# Side-chain edits at a nanobody interface with a PARP-type domain

The nanobody covers a surface of helices and loops, rich in aromatic side chains and bordered by a strand aspartate, on a PARP-type domain-containing protein from Chitinophagaceae.

Target sequence: MALIFLGQSTCALCGQLLMPGEQVKGLPAISNTIHSLYKYFDCVFHLQCFQNWDKKEEALNLVKEEKQKFKNSEYFKEMAAKYGIPKWLEEDD

Starting nanobody: QLQLVESGGGLVQAGGSMRLSCAASRNIVYYLVGWHRQAPGKQRELVAKIEDGSTSYADSVKGRFTISRDNTKNTVYLQMNSLKVEDTAVYYCAAFLSGRFKFYWGQGTQVTVSS

Computed backbone of the complex, before any changes:
Amino acid sequence: MALIFLGQSTCALCGQLLMPGEQVKGLPAISNTIHSLYKYFDCVFHLQCFQNWDKKEEALNLVKEEKQKFKNSEYFKEMAAKYGIPKWLEEDD
Amino acid sequence: QLQLVESGGGLVQAGGSMRLSCAASRNIVYYLVGWHRQAPGKQRELVAKIEDGSTSYADSVKGRFTISRDNTKNTVYLQMNSLKVEDTAVYYCAAFLSGRFKFYWGQGTQVTVSS
Repeated sequence: MALIFLGQSTCALCGQLLMPGEQVKGLPAISNTIHSLYKYFDCVFHLQCFQNWDKKEEALNLVKEEKQKFKNSEYFKEMAAKYGIPKWLEEDD
Repeated sequence: QLQLVESGGGLVQAGGSMRLSCAASRNIVYYLVGWHRQAPGKQRELVAKIEDGSTSYADSVKGRFTISRDNTKNTVYLQMNSLKVEDTAVYYCAAFLSGRFKFYWGQGTQVTVSS
């Protein structure tokens, strides 16, 4: 998984700065822009904040759906032939 | 808008060395990064890639090129040693950004190896 270390970004749950060396969790963008959790996607969290979040499992299910949608896309099929399949897409969350 | 920026290209004599850099315009760590090259009249080819610490190389560059990542600078490097005239090409970095489900290309940097 790619990690984002920013001294300027804030955690989407607690609102505090993400400091260098802290453990973080990121969520990818999702295509369902009207979902009630949409605002938490394409965001980064303190790992502890994410693990304690009562919507965590719903959010992870949305990630699983988006990964499957992407793996079935023509764009991905073309790019995978060139770059291989990123290991991140094959991981269970 | 996220952009990848290559640097470090230029003119070098055969047998020489050169280091290319690929940096993101934003402070984001990429998951999968590859270096590609395109010689005049040829198709773009993958020469090196790095994913989660694992590296791979095209046969034509094995033992001469090394890809590496500096996560503190969010930069990927291609160290090119023992350069040959046939290494002359535009070199592009490409990255898969897992947060966006997207592959990105840089604009390219020219490497010219003279005999």

Numbering is sequential along each chain and follows no antibody scheme. Initially, the binder's CDR3 loop meets target F70, Y75, M79, Y83 and W88 and reaches D42, while CDR1 and CDR2 lie around target P86 to W88. All structures and binding effects are computed estimates, untested by experiment. Each mutant is made from the baseline, the best design so far, and every edit is in the binder.

## 1. Positions 31 and 103

The edits are Y to S at position 31 and F to W at position 103. Y31, in CDR1, touches target M1 and W88; F103, in CDR3, lies against target Y75, M79, Y83 and P86.

By the model, this mutant is more likely to bind, and it becomes the baseline. S31 has no lasting contact, while W103 keeps target Y75, M79 and Y83 and a backbone hydrogen bond to Y75. Binder R26 gains target F5. The larger ring may suit this helical patch, although neither edit is tested alone.

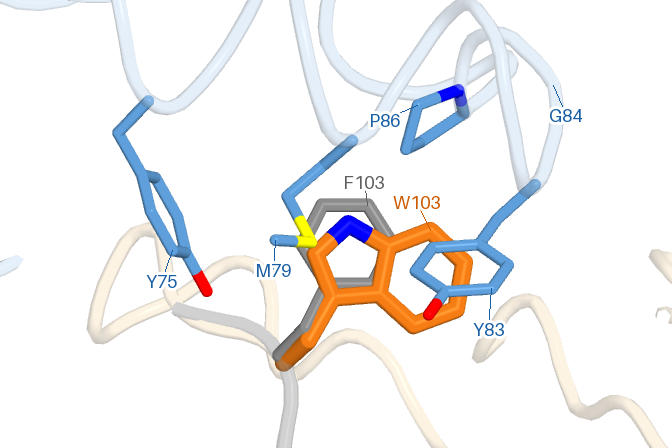
F to W at position 103, with the old side chain gray, the new one orange, and target Y75, M79, Y83 and P86 blue. Only one of the repeated predictions is pictured each time, with dashes for its possible hydrogen bonds; the text goes by what most predictions agree on, which may be fewer bonds.

## 2. Positions 26, 100 and 102

This mutant combines R to W at position 26, R to Q at position 100 and K to F at position 102. R26 touches target F5; in CDR3, R100 forms a salt bridge with target D42 and K102 grazes target Y75.

The model makes binding far less likely, so the baseline stays. No reliable pose emerges, but losing the charge opposite D42 is a plausible cost.

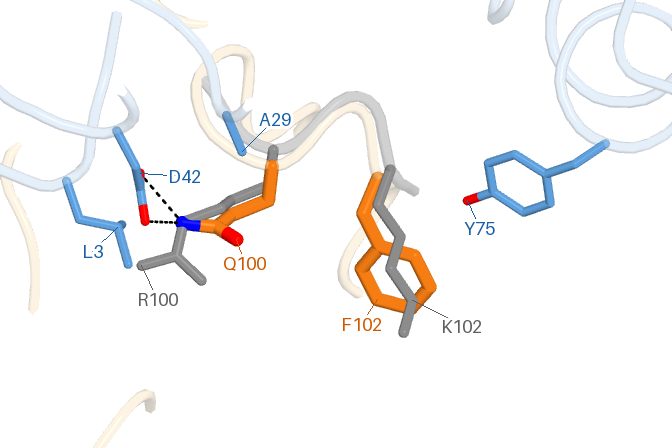
R to Q at position 100 and K to F at position 102, with target D42 and Y75.

## 3. Positions 96, 100 and 101

CDR3 receives F to M at position 96, R to D at position 100 and F to L at position 101. F96 rests on target F70 and P86, R100 pairs with target D42, and F101 sits among target P28, E66, K67, F70, W88 and L89.

Modeled as much less likely to bind, the mutant is dropped. Its placement is uncertain; D100 may repel target D42, and removing both rings may loosen the packing.

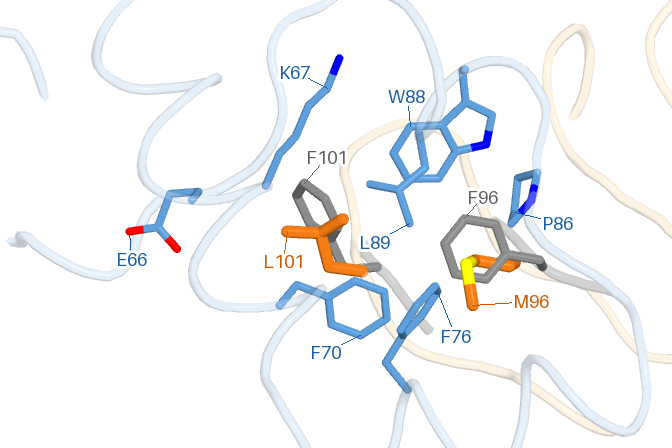
F to L at position 101 and F to M at position 96, with target F70, P86 and W88.

## 4. Positions 51 and 101

E to Q at position 51 accompanies F to K at position 101. E51, in CDR2, touches target P86 and hydrogen-bonds to the K87 backbone; F101 contacts target F70 and W88.

Predicted binding is far less likely, and neither edit is kept. The geometry is unresolved, but lysine would bring a charge into largely nonpolar surroundings, and glutamine may accept the backbone hydrogen bond less well.

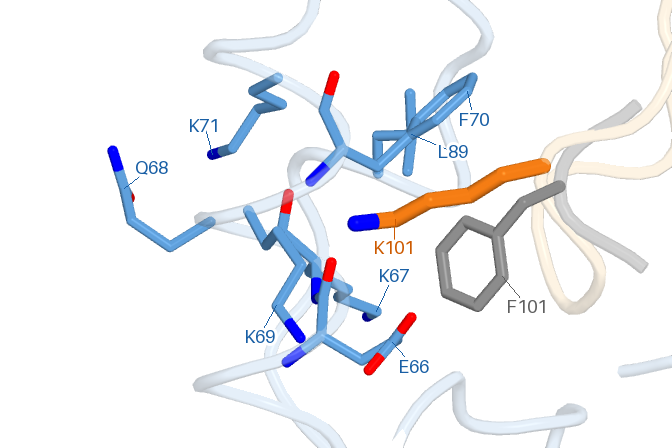
F to K at position 101, overlaid on the baseline pose beside target E66, K67, F70 and L89.

## 5. Positions 32 and 101

The edits are L to R at position 32, in CDR1, and F to M at position 101. L32 leans on target P86, and F101 on the patch around target F70.

The baseline holds, as the model finds this mutant much less likely to bind. Without a dependable pose the cause is open, though arginine seems a poorer match for proline's nonpolar ring than methionine is for an aromatic patch.

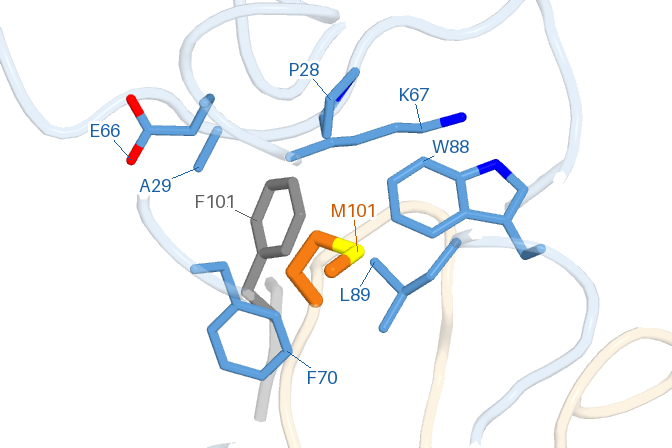
F to M at position 101, overlaid on the baseline pose beside target P28, F70 and W88.

## 6. Positions 98 and 101

S to P at position 98 comes with F to I at position 101. Both original CDR3 residues touch target W88, and F101 also reaches target F70.

The pair is far less likely to bind, by the model, and is discarded. No clear arrangement is found. Branched isoleucine may fit poorly, or proline may constrain this version of the loop.

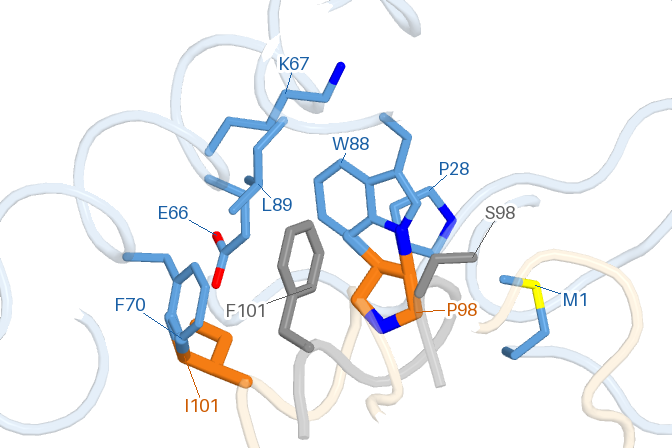
F to I at position 101 and S to P at position 98, with target M1, F70 and W88.

## 7. Positions 98 and 100

Here S to P at position 98 joins R to N at position 100, replacing the residues against target W88 and D42, respectively.

Binding is less likely in the model, and the baseline stands. The pose is uncertain, but short, neutral asparagine cannot form the salt bridge, which may explain the decline.

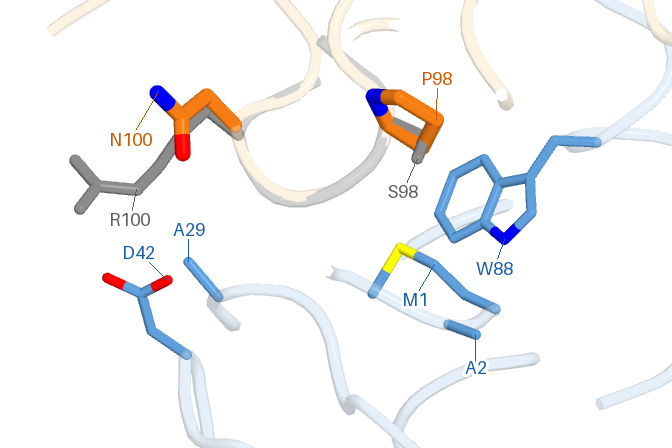
S to P at position 98 and R to N at position 100, with target A29, D42 and W88.

## 8. Positions 51 and 52

CDR2 takes E to Y at position 51 and D to E at position 52. E51 bonds to the backbone of target K87, a residue that D52 only brushes.

The model rates the mutant far less likely to bind, and it is set aside. It cannot be placed reliably; a bulky ring may substitute poorly for a carboxylate beside this loop.

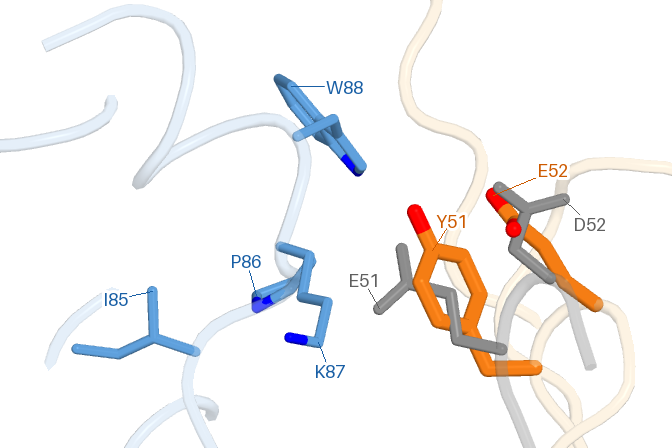
E to Y at position 51 and D to E at position 52, with target P86, K87 and W88.

## 9. Positions 96 and 101

The edits are F to V at position 96 and F to V at position 101. Both rings contact target F70, with F96 also on target P86 and F101 on target W88.

Modeled binding becomes much less likely, leaving the baseline unchanged. No trustworthy pose results, and valines are probably too short to span the space the rings fill.

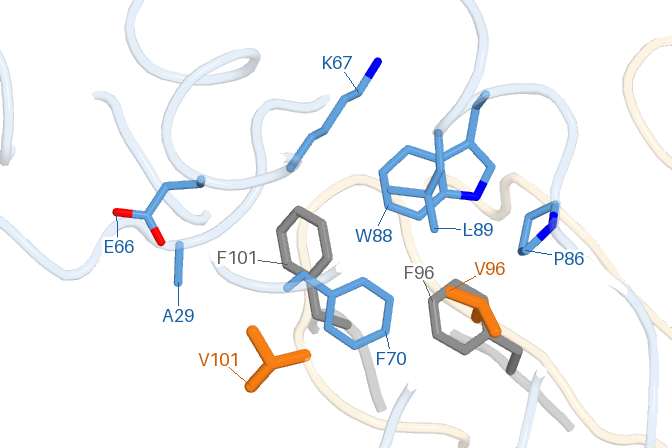
F to V at positions 96 and 101, with target F70, P86 and W88.

## 10. Positions 98, 102 and 103

This mutant carries S to V at position 98, K to W at position 102 and W to I at position 103. S98 meets target W88, K102 skims target Y75, and W103 covers target Y75, M79 and Y83.

It is far less likely to bind, by the model, and is not retained. Its contacts are unresolved, though losing the broad ring at 103 is a reasonable suspect.

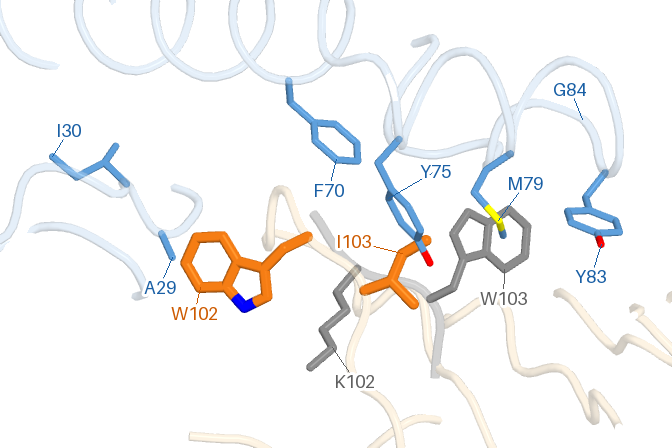
W to I at position 103 and K to W at position 102, with target Y75, M79 and Y83.

## 11. Positions 99 and 101

G to Q at position 99 is paired with F to M at position 101. G99 shares a backbone hydrogen bond with target A29, and F101 occupies the patch around target F70 and L89.

The model finds this mutant more likely to bind, and both edits enter the baseline. Q99 keeps the A29 bond and adds packing and a hydrogen bond with target D42. M101 retains the ring's contacts except target L89. Binder S31 and F96 gain target W88, while binder D52 nears the like-charged target E91. Glutamine plausibly adds a polar anchor while flexible methionine fills the nonpolar space, which also points toward R32 as the problem in mutant 5.

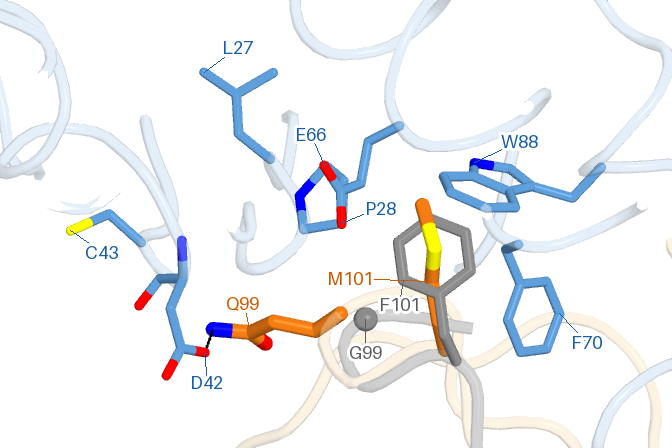
F to M at position 101 and G to Q at position 99, with target P28, D42, F70 and W88.

## 12. Positions 51, 98 and 102

The edits are E to D at position 51, S to P at position 98 and K to R at position 102. In the baseline, E51 touches target P86 and bonds to the K87 and W88 backbone, S98 meets target W88, and K102 rests on target Y75.

Binding is more likely by the model, so all three carry forward. D51 holds only target K87, P98 contacts target L3 as well as W88, and R102 scarcely reaches target Y75. Binder S31 loses target W88. Proline may add nonpolar contact, but it also appears in mutants 6 and 7, and the contacts do not clearly explain the gain.

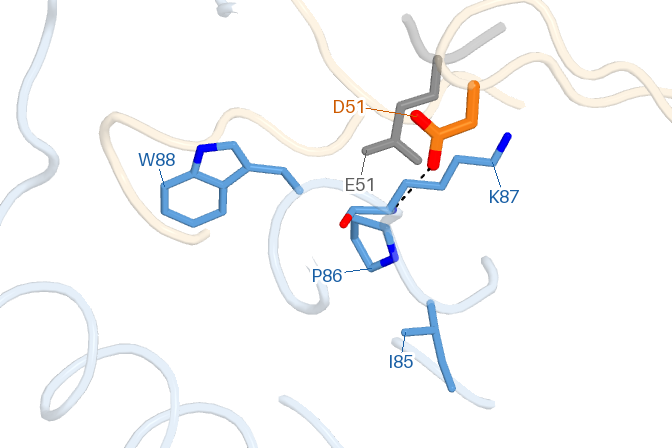
E to D at position 51, with target P86, K87 and W88.

## 13. Positions 26, 99 and 103

R to M at position 26 accompanies Q to R at position 99 and W to L at position 103. R26 now lacks a stable contact, Q99 engages target F5, A29 and D42, and W103 spans target F70, Y75, F76, M79, A80, Y83 and P86.

Far less likely to bind in the model, this mutant is dropped. It has no settled pose. Leucine probably underfills the patch, and arginine may crowd binder R100 despite complementing the charge of target D42.

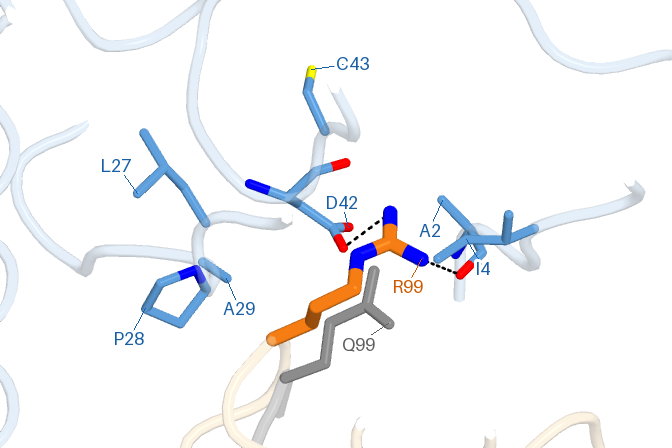
Q to R at position 99, with target P28, A29 and D42.

## 14. Positions 52 and 99

This mutant has D to E at position 52 and Q to D at position 99. D52 lies near target E91, and Q99 hydrogen-bonds to target D42.

The baseline remains, with binding predicted to be much less likely. The new contacts are uncertain, but D99 would replace a hydrogen-bond donor with a charge that may repel D42.

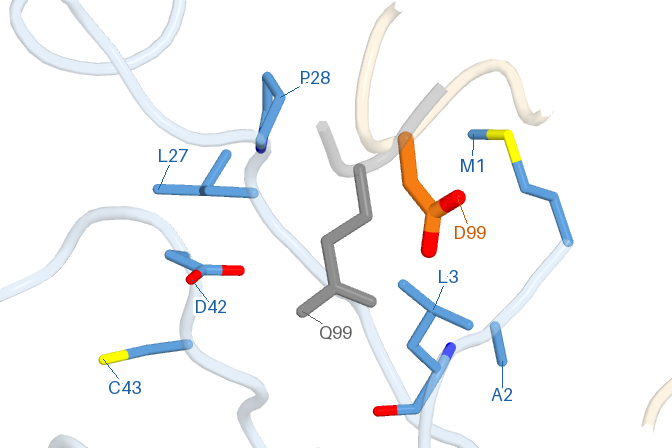
Q to D at position 99, with target L27, P28 and D42.

## 15. Positions 27, 32 and 51

The edits are N to Y at position 27, L to F at position 32 and D to Y at position 51. N27, in CDR1, bonds backbone to backbone with target L6, L32 touches target G84 and P86, and D51 bonds to the target K87 backbone.

By the model, binding is far less likely, and none is kept. Y27, F32 and Y51 rest on target L3, Y83 and K87, respectively, but the hydrogen bonds disappear and binder W103 loses target F70. The added bulk may shift the binder.

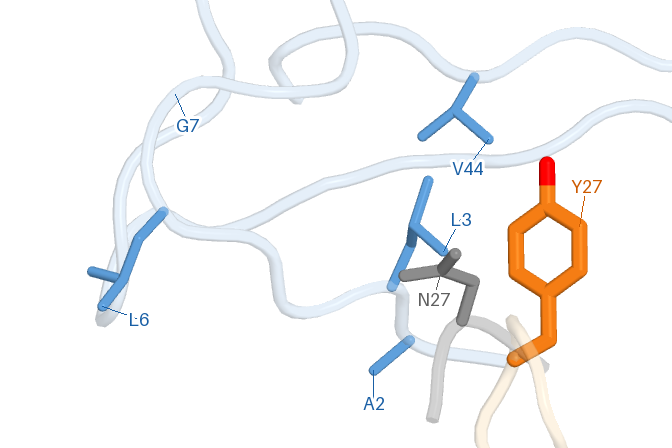
N to Y at position 27, with target L3, L6 and V44.

## 16. Positions 51 and 94

D to Y at position 51 comes with A to L at position 94. D51 holds the target K87 backbone, and A94, at the base of CDR3, touches target Y83.

The model judges the mutant less likely to bind, so the baseline stays. Y51 lies on target K87 and bonds to the W88 backbone instead, while L94 keeps target Y83. Binder L32 loses target P86, binder S54 loses its hydrogen bond to target K87, and binder D52 leaves target E91. Larger side chains may displace their neighbors from this loop.

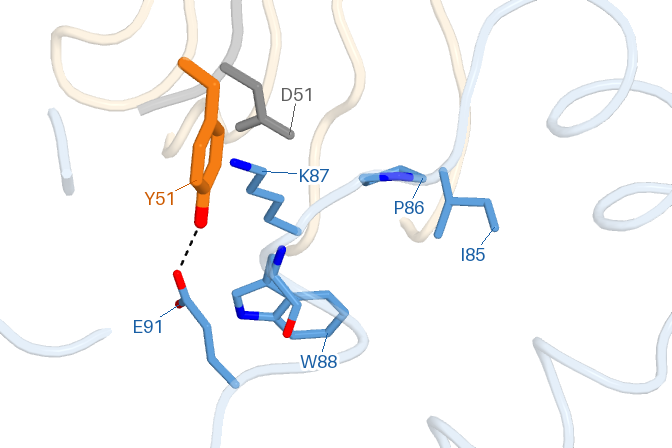
D to Y at position 51, with target K87, W88 and E91.

## 17. Positions 102 and 103

R to M at position 102 joins W to F at position 103. R102 grazes target Y75, while W103 spreads across the helical patch.

This mutant is less likely to bind, by the model, and is not adopted. M102 remains peripheral, and binder D52 moves away from target E91. F103 keeps the backbone bond and target Y75, M79 and P86 but loses F70, F76, A80 and Y83, suggesting that ring size matters.

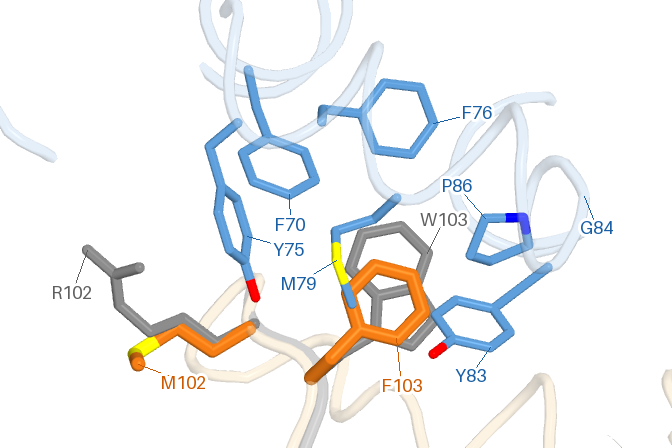
W to F at position 103 and R to M at position 102, with target F70, Y75, M79 and Y83.

## 18. Positions 99 and 103

The edits are Q to Y at position 99 and W to G at position 103. Q99 bonds to target A29 and D42; W103 covers the surface around target M79.

Predicted binding is far less likely, and the baseline is retained. No credible pose is found. Glycine presumably leaves the patch empty, and tyrosine may be too bulky beside D42.

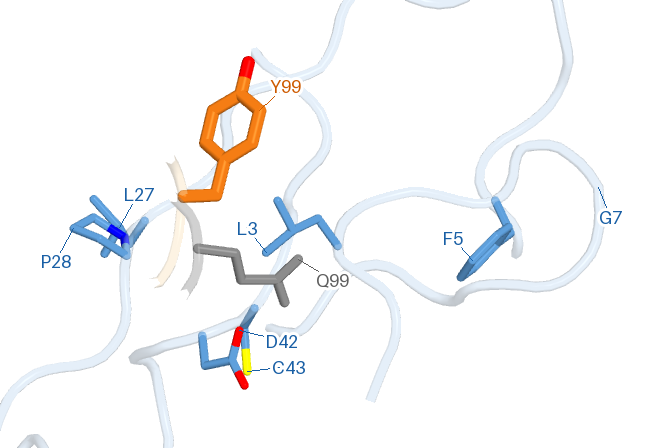
Q to Y at position 99, with target F5, P28 and D42.

## 19. Positions 52 and 100

D to L at position 52 is combined with R to N at position 100. D52 sits near target E91, and R100 forms the salt bridge with target D42.

The model makes this mutant less likely to bind, and it is set aside. L52 touches target K87, N100 has no persistent partner, and binder S54 loses its bond to K87. These polar losses probably outweigh any relief from repulsion near E91.

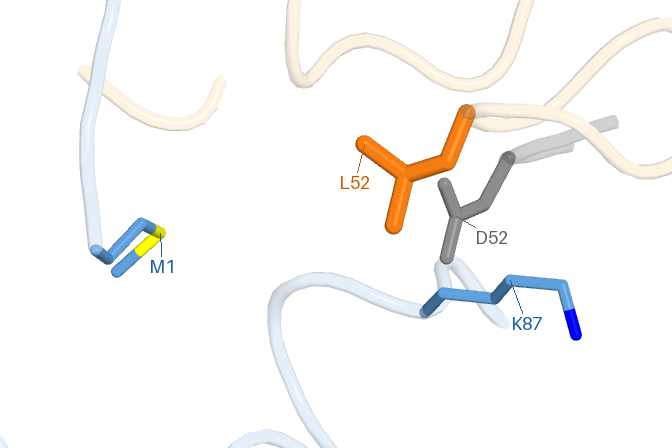
D to L at position 52, with target M1 and K87.

## What the predictions favor

The best design is mutant 12, which includes the edits of mutants 1 and 11. By the model it is far more likely to bind than the starting nanobody, and its interface is predicted with moderate confidence.

Final sequence: QLQLVESGGGLVQAGGSMRLSCAASRNIVYSLVGWHRQAPGKQRELVAKIDDGSTSYADSVKGRFTISRDNTKNTVYLQMNSLKVEDTAVYYCAAFLPQRMRWYWGQGTQVTVSS

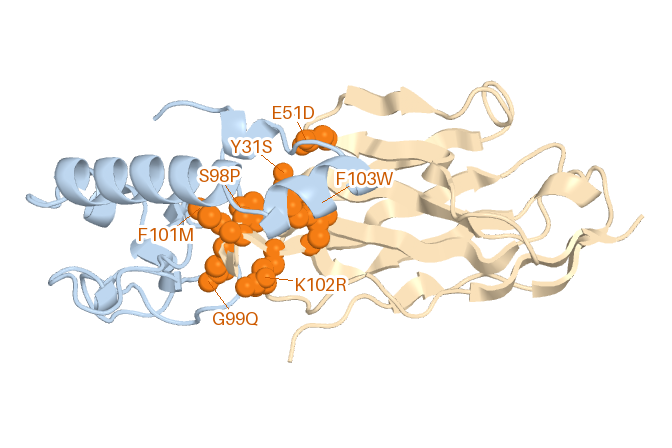
The final complex, with the target pale blue, the binder pale orange and side chains that differ from the start as orange spheres.

Because edits always come in groups, preferences at single positions are inferences. The predictions favor a nonpolar CDR3 core: tryptophan at 103 across target Y75, M79 and Y83, with phenylalanine at 96 and methionine or phenylalanine at 101 against target F70 and W88. Beside this core, target D42 appears best served by a neutral hydrogen-bond donor, Q99, and a positive partner, R100. Proline at 98 is accommodated in that setting. Along target P86 and K87, the predictions favor leucine at 32 and an acidic hydrogen-bond acceptor at 51.

They disfavor smaller side chains at 103 or 96, charged or branched aliphatic ones at 101, charged or aromatic ones at 99, and loss of the positive charge at 100. Mutants with added bulk at 32 or 51 also fare worse in the model, even when they make new contacts.